Sequence changes in a minibinder designed against bacterial adenine phosphoribosyltransferase

The starting design was a 63-residue minibinder that rested its first helix against a bacterial adenine phosphoribosyltransferase, with a loop and its second strand also reaching the enzyme.

Target sequence: MTFTAQTLGVPTDSSSVVDAIRMVVKDFHDRGTNVVSGKGGKTFSFFPTSVTDNIPPLSPELADAICLLSRLHIAHADDATLGVGEEDRGAMITADILRQYRLPRTLARWTPSSAPGEVKVPLSNEYLAEGSTDLYLNGVRPTDRIILIDDLISTGGTLVSLIQAITTTGAEVLEIFTIGEKTENKGRDFIAQQTGLKVKTLLATDLHDDGRGVRSRVMHVNLGMLDEACFAQVSQHFPPGFCRVGSGAESHPGEHS

Starting binder sequence: MEDYEVLDTRKVTHSEMVDLFLEYPSNGKGYPLLLQLDPDGNYAIKFEKDGDDIYLHTGKKKD

Backbone model:
């Protein structure tokens, strides 16, 4: 049974949700890691996927699956005026997610347009290739209410800088959705600490070494706003505890009283 | 696994669990999840979580 996307509401066809989950998990799980050189001779490791790096090229089916699953998490698109993503990993899938909501969309870019009103996003960054330190964002108005999309959150530094740059214009970030989260780097907590905003994620991942080298591992999938009955129907197709309610880390670390 | 005689039970890692559910199709009947090891569904596996441990039950379809 295929999913029928007759509305942009929360998906109701459990079979289509199950199939979409399997596709996205397959893309993120058990991927080899690459090491690249960054600024100042630092090295960074990451796992390329079709979603993040187009390795292999992003298929229409996987893009459709990601768009479907994003509807489990994105709640405020009707209140939004603008979608924002960032260059360059995952930019294509970010555009697909935003387009389905019929939002105008823009992208923080490595190359400045040098146009009036261009916003500089200063980065101290964790992922930059040597020789690049800033992103540049166009098209944000002080009255904008923004859905912010990213492919994979690691330390959260890039998103914090982007949120702060957006907020400085007067615009408001309504919602942050990422497809994946590298849980070992605690970027979700860092973003919440620095901005007060919660990140919604579909996948929780980490890196694992079982003797075949360091590889990615999908730890669980968050099913967001799926109602209890549909959650039960979907989750029974996966191992115990693999599907989670909510959008990740729903309980914050305890605040001291 | 009520329709299956359990032939083996062993502990598996989380990654092994994910690898298996990506490799083998489900029987399509929902909870509890059964993964079919052969096209005719004569052999199946089921996962059981006990705390942090994950157990894999392998079964053969009853006559």
């Amino acid at each position: 049974m295929t999913f029928t996307a007759q509305t942009l509401g929360v998906p109701t066809d459990s079979s289509s949700v199950v199939d979409a989950i399997r596709m996205v998990v397959k893309d993120f799980h058990d991927r080899g890691t690459n090491v690249v050189s960054g600024k100042g001779g630092k090295t960074f490791s990451f796992f390329p996927t079709s979603v993040t790096d187009n390795i292999p090229p992003l298929s229409p089916e996987l893009a459709d699956a990601i768009c479907l699953l994003s509807r489990l998490h994105i709640a405020h698109a009707d209140d939004a005026t603008l979608g924002v993503g960032e260059e360059d990993r995952g930019a294509m899938i970010t555009a697909d997610i935003l387009r389905q909501y019929r939002l105008p969309r823009t992208l923080a870019r490595w190359t400045p347009s040098s146009a009036p009103g261009e916003v500089k996003v200063p980065l101290s960054n964790e992922y930059l290739a040597e020789g690049s330190t800033d992103l540049y964002l166009n098209g944000v108005r002080p009255t904008d209410r923004i859905i912010l999309i990213d492919d994979l959150i690691s330390t959260g530094g890039t998103l914090v800088s982007l949120i702060q740059a957006i907020t400085t214009t007067g615009a408001e970030v309504l919602e942050i959705f990422t497809i994946g989260e590298k849980t070992e780097n605690k970027g979700r907590d860092f973003i919440a600490q620095q901005t007060g905003l919660k990140v919604k994620t579909l996948l929780a991942t980490d890196l694992h070494d079982d003797g075949r080298g360091v590889r990615s591992r999908v730890m669980h999938v968050n099913l967001g706003m799926l109602d209890e009955a549909c959650f039960a129907q979907v989750s029974q197709h996966f191992p115990p505890g693999f599907c989670r309610v909510g959008s990740g880390a729903e309980s914050h670390p305890g605040e001291h009283s | 696994m009520e329709d299956y005689e359990v032939l083996d039970t062993r502990k598996v890692t989380h990654s092994e669990m994910v690898d298996l559910f990506l490799e083998y199709p489900s029987n399509g009947k929902g909870y509890p999840l059964l993964l079919q090891l052969d096209p005719d569904g004569n052999y199946a596996i089921k996962f059981e979580k006990d705390g942090d441990d994950i157990y894999l039950h392998t079964g053969k379809k009853k006559d």

Along the binder's helix, H14 lay against the target's R217 to M219 strand, while V18, D19 and L22 faced the target stretch from V25 to D30. Binder residues M17, F21, L33, F47 and K49 gathered around the largely nonpolar target segment from H237 to F242. All structures were computed, and each mutation's effect was judged from the score a predictive model gave the interface, without experimental measurement. Every variant was built on the best design so far, called the incumbent, and all mutations were in the binder.

The first variant combined L22M, at a helix residue touching target V25 and K26, with F47L, at a strand residue touching target P239. It was predicted to bind worse than the start, and could not be placed reliably on the target. Both replacements were still hydrophobic, which suggested that shape mattered, although neither could be blamed individually.

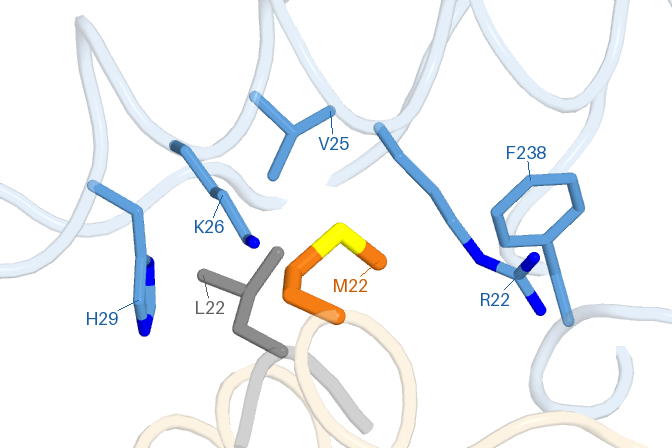
L22M near target R22, V25, K26 and H29, with the old side chain in gray, the new one in orange and target residues in blue. Dashes in these pictures mark polar contacts in a single prediction; a bond that most other predictions lack is treated as absent in the text.

F47H then changed only the ring that met target P239. The modelled interface deteriorated. The histidine lay against target P240 instead, as did binder Y31, and binder F21 exchanged target F242 for H237. A more polar ring probably suited the proline surface less well and allowed the binder to shift.

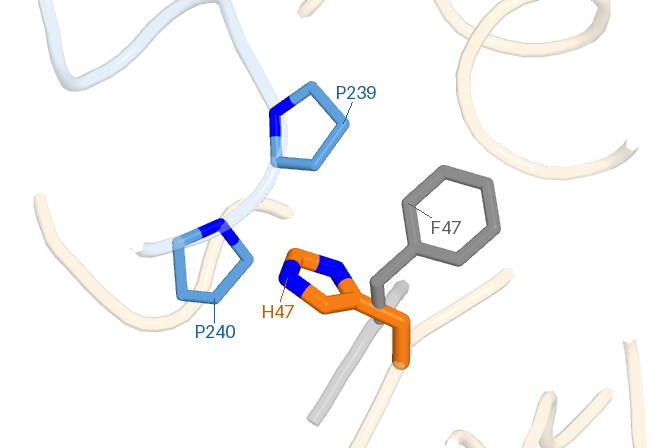
F47H beside target P239 and P240.

H14T replaced the histidine that contacted target R217, M219 and F242 and hydrogen-bonded to the backbone of V218. This variant was a poorer predicted binder, with no dependable docking position. Threonine was likely too short to reproduce the ring's combination of packing and hydrogen bonding.

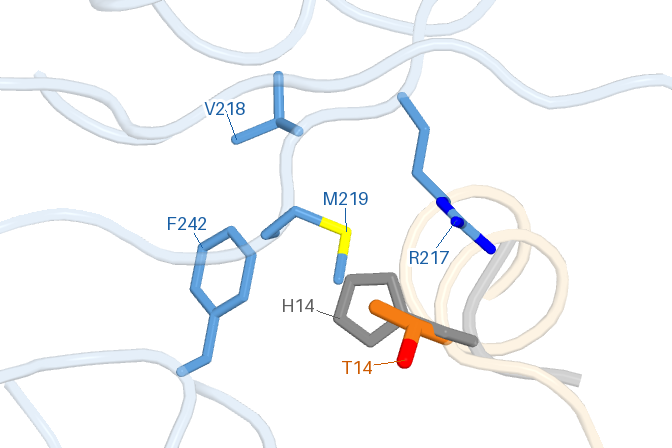
H14T with target R217, V218, M219 and F242.

Binder F21, which sat among target V25, F238, P239 and F242, was next mutated in F21I. The score was essentially unchanged, and the start remained the incumbent. Isoleucine kept a backbone hydrogen bond to target R22 and the contacts with F238 and P239, but no longer reached V25 or F242. An aromatic ring appeared dispensable here.

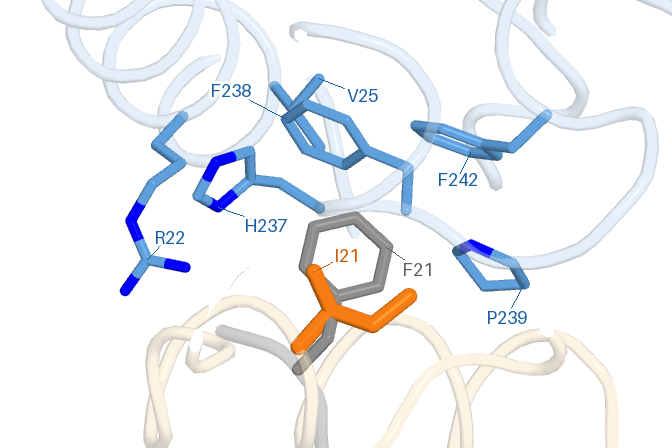
F21I among target R22, V25, F238, P239 and F242.

The same site was changed by F21M, together with H57L at a third-strand residue that had no persistent contact with the target. The pair was predicted to bind better and became the incumbent. M21 retained the phenylalanine's partners, while L57 stayed out of the interface. Flexible methionine may have fitted the hollow more comfortably, or leucine may have helped the binder's fold; the contacts did not distinguish these possibilities.

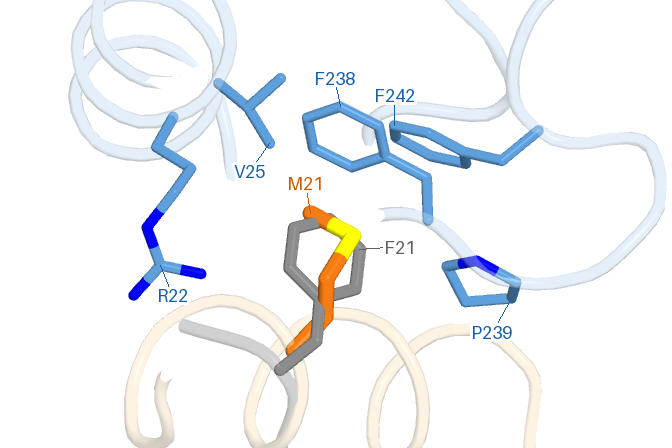
F21M surrounded by target R22, V25, F238, P239 and F242.

L22H altered a leucine that now lay against target R22, V25, K26 and H29, with a backbone hydrogen bond to R22. The result was far inferior by the score, and the binder's placement became uncertain. Leucine presumably matched the valine and the hydrocarbon stems of arginine and lysine much better than a polar ring did.

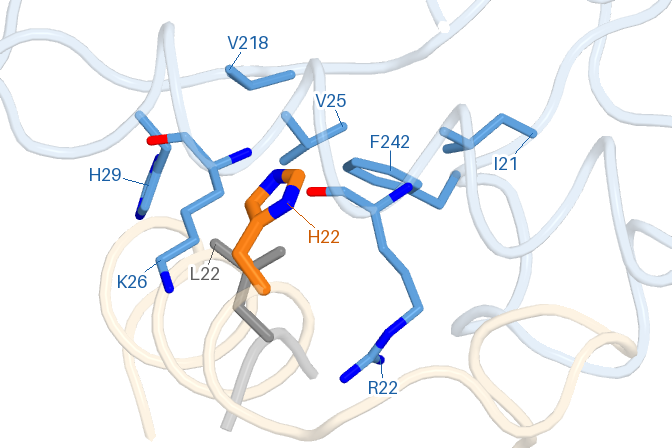
L22H, superimposed on the earlier design's pose, near target R22, V25, K26 and H29.

In the binder's loop, Y31Q replaced a tyrosine that only grazed target Q236. Predicted binding stayed level, and the mutation was not retained. Glutamine made similarly marginal contact, suggesting that the ring had contributed little.

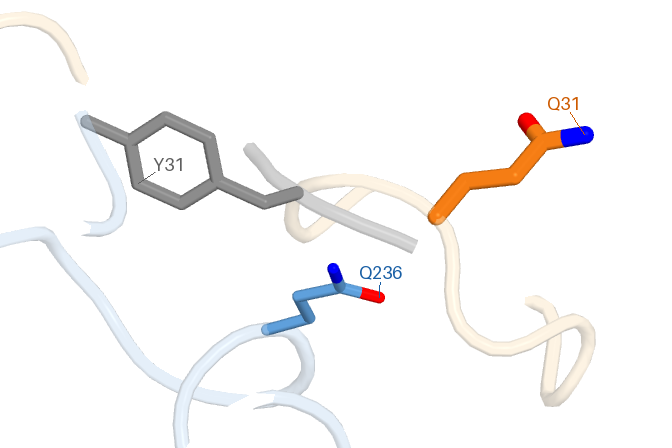
Y31Q near target Q236, with the old binder overlaid on the new pose.

Y24W and Y31L together changed peripheral tyrosines that brushed target R22 and Q236, respectively. This combination was a poorer predicted binder. The new side chains remained peripheral, but binder S26 lost a hydrogen bond to target H237, and binder L33 moved from target H237 and P239 to Q236. The cost may have come from a displaced loop, for which either mutation could have been responsible.

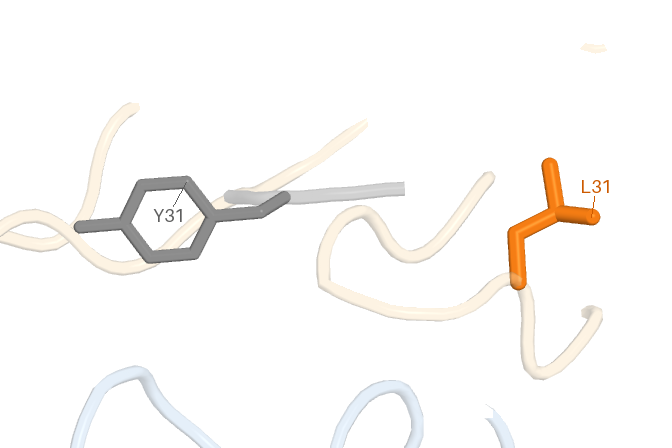
Y31L, with the old binder overlaid on the new pose and no target residue near enough to draw.

Y24D put an acidic residue in place of the tyrosine at the edge of target R22. The modelled interface deteriorated sharply, leaving no trustworthy arrangement of the complex despite the potential attraction to arginine. So slight an original contact could not explain the loss; the ring may instead have supported the binder's own structure.

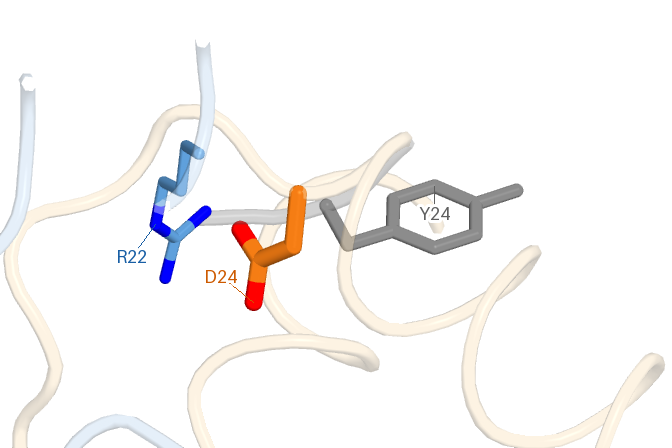
Y24D next to target R22.

The next variant paired D19S with K49F. Binder D19 had hydrogen-bonded to target H29 while lying near the similarly charged D30, and binder K49 had hydrogen-bonded to the backbone of target P240. By the score the variant was comparable to the incumbent, which stood. S19 kept the bond to H29, binder S15 gained one to the same residue, and F49 rested on P240. However, binder H14 lost a hydrogen bond to the target's M219 backbone and binder F47 left P239, so gains and losses may have cancelled.

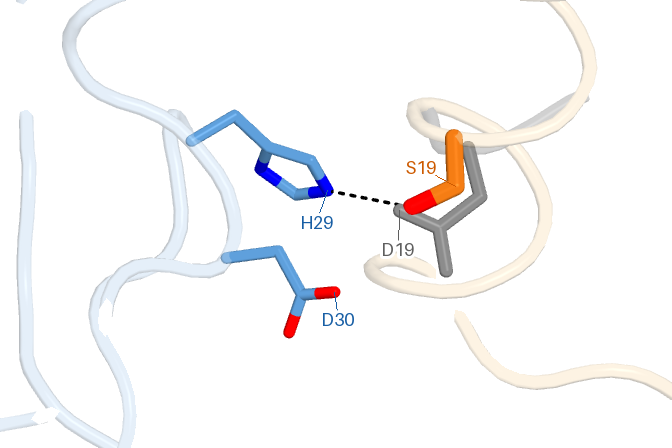
D19S with target H29 and D30.

M21Y introduced tyrosine where methionine nestled among target V25, F238, P239 and F242. It was predicted to bind far worse, and no reliable binding geometry emerged. Because phenylalanine, isoleucine and methionine had all been accommodated, the likely difficulty was the hydroxyl, which added length and polarity in a confined nonpolar site.

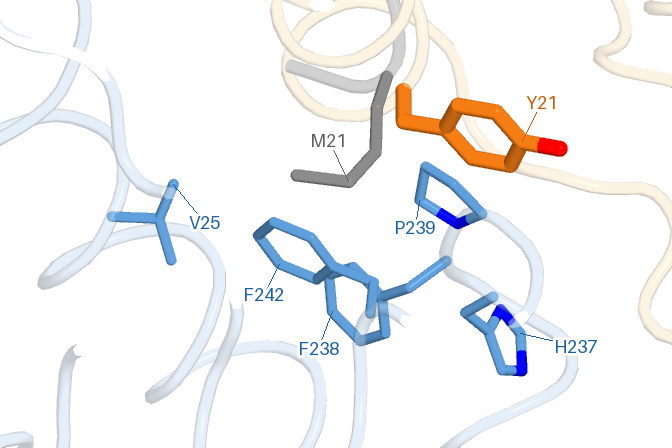
M21Y among target V25, H237, F238, P239 and F242.

Y24F, at the fringe of target R22, was combined with F47M, at the ring touching target P239. The variant proved inferior by the score. Both replacements kept their predecessors' contacts, but the hydrogen bond from binder S26 to target H237 disappeared. The mutations were not separated, though the result was consistent with the earlier setbacks in variants lacking F47.

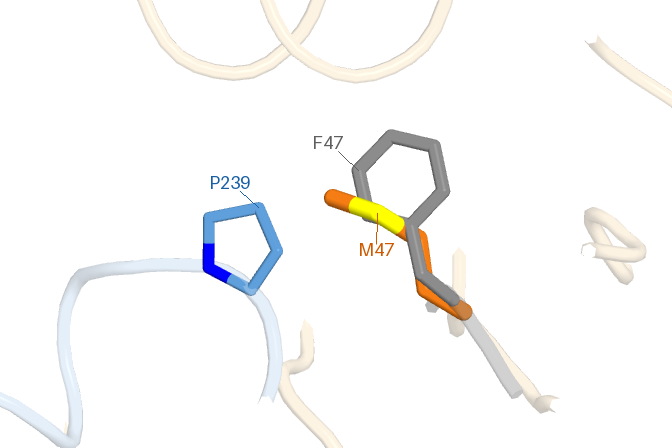
F47M against target P239.

L33K placed a charge at a loop leucine that contacted target H237, F238 and P239. The score hardly moved, and the incumbent was kept. Lysine gave up those contacts and merely skimmed target Q236, implying that the leucine's packing was not essential.

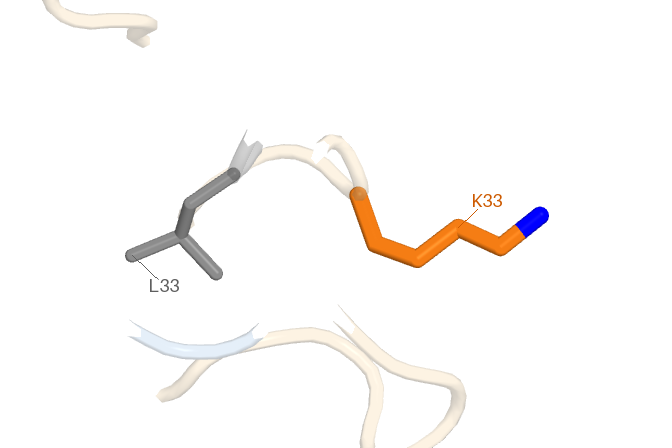
L33K, with the old binder superimposed on the new pose and no target residue within drawing range.

Further along the loop, L35P changed a leucine that had no lasting contact with the target. The modelled interface improved, and the mutation was carried forward. Proline did not engage the target either, but binder Y31 gained a hydrogen bond to the backbone of target H237, while binder L33 withdrew from H237, F238 and P239. Proline's restricted backbone probably acted indirectly, by reshaping the loop.

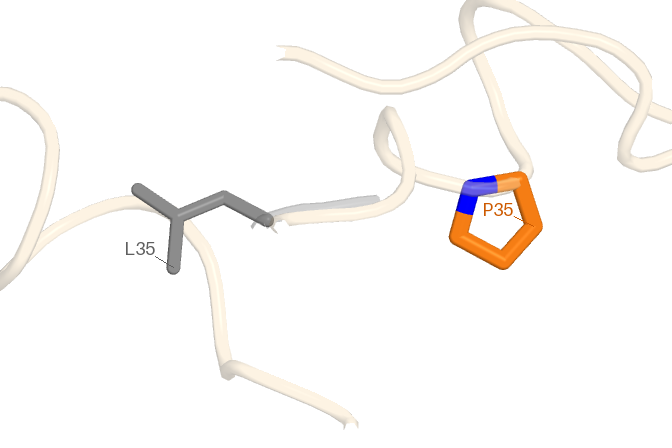
L35P, with the old binder aligned to the new pose and no target residue close enough to show.

On this new incumbent, P32F replaced a loop proline that also lacked a consistent target partner. The variant was a far better predicted binder and took over as incumbent. F32 lay against target H237 and F238, and a hydrogen bond formed between the backbones of binder G30 and target Q236, while that from binder Y31 was lost. The ring likely covered surface vacated by binder L33, and removing proline may also have freed the backbone to approach.

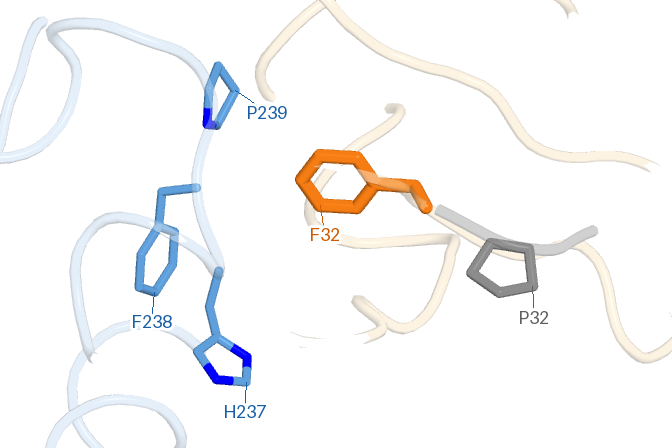
P32F near target H237, F238 and P239, with the old binder overlaid on the new pose.

L37E introduced an acid at a loop position outside the interface. Predicted binding was about the same, so leucine was retained. Glutamate likewise found no regular partner on the target, which probably accounted for its neutrality.

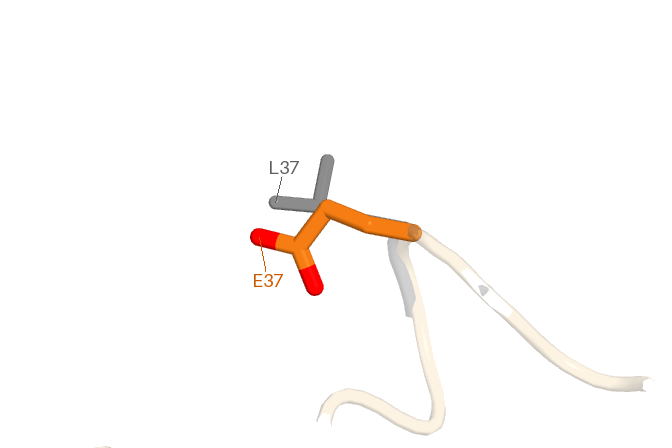
L37E, with no target residue near enough to draw.

L37E was then tried with P39D, at another loop residue that did not engage the target. The pair scored much like the incumbent and was not adopted. Neither acid formed a sustained contact, suggesting that this stretch tolerated negative charge without benefiting from it.

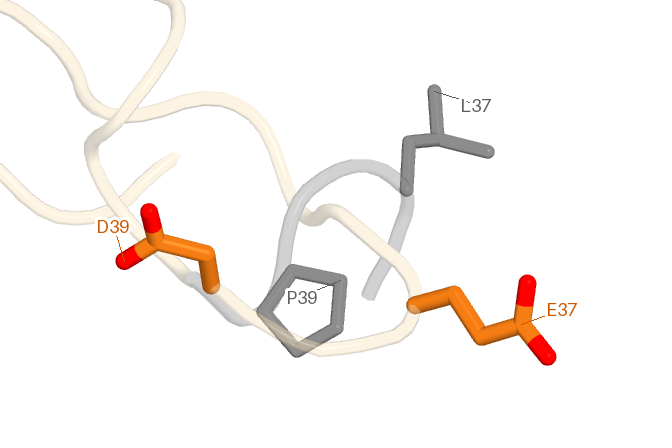
L37E and P39D, with the old binder superimposed on the new pose and no target residue in range.

N27D exchanged an amide for an acid at a loop asparagine with no stable target contact. The modelled interface was neither appreciably better nor worse, and asparagine stayed. Aspartate also remained unengaged, so its charge presumably mattered little.

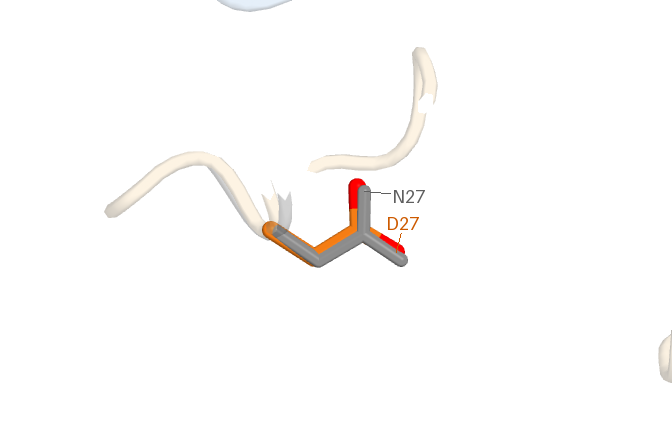
N27D, with no target residue close enough to appear.

The best design overall carried F21M, P32F, L35P and H57L. It was predicted to bind far better than the start, and its interface was modelled with confidence.

Final binder sequence: MEDYEVLDTRKVTHSEMVDLMLEYPSNGKGYFLLPQLDPDGNYAIKFEKDGDDIYLLTGKKKD

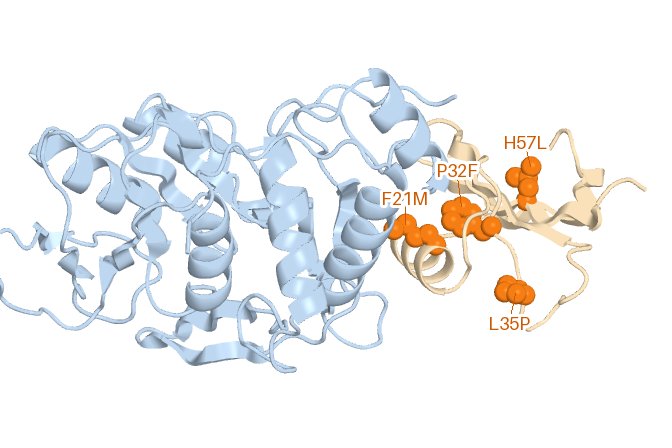
The whole final complex, with the target in pale blue, the binder in pale orange and side chains that differ from the start as orange spheres.

Taken together, the predictions favored a binder helix with histidine at position 14, lying along the target's R217 to M219 strand and hydrogen-bonding to its backbone, and leucine at 22 against target R22, V25 and K26. Position 21 called for a nonpolar side chain facing target F238, P239 and F242; methionine served in the best design, although its benefit was never separated from that of H57L. At 19, either aspartate or serine could hydrogen-bond to target H29. Beyond the helix, the predictions favored phenylalanine at 47 against target P239 and, most clearly, phenylalanine at 32 against target H237 and F238, in a loop containing proline at 35 and making hydrogen bonds from S26 and G30 to the target.

The changes to avoid, by the same predictions, were polar rings at binder positions 21, 22 and 47, shortening H14 to threonine, and aspartate in place of Y24 despite its marginal contact. Added charge at binder positions 27, 33, 37 and 39 made little computed difference. The modelled site chiefly favored well-fitted hydrophobic side chains, bordered by hydrogen bonds.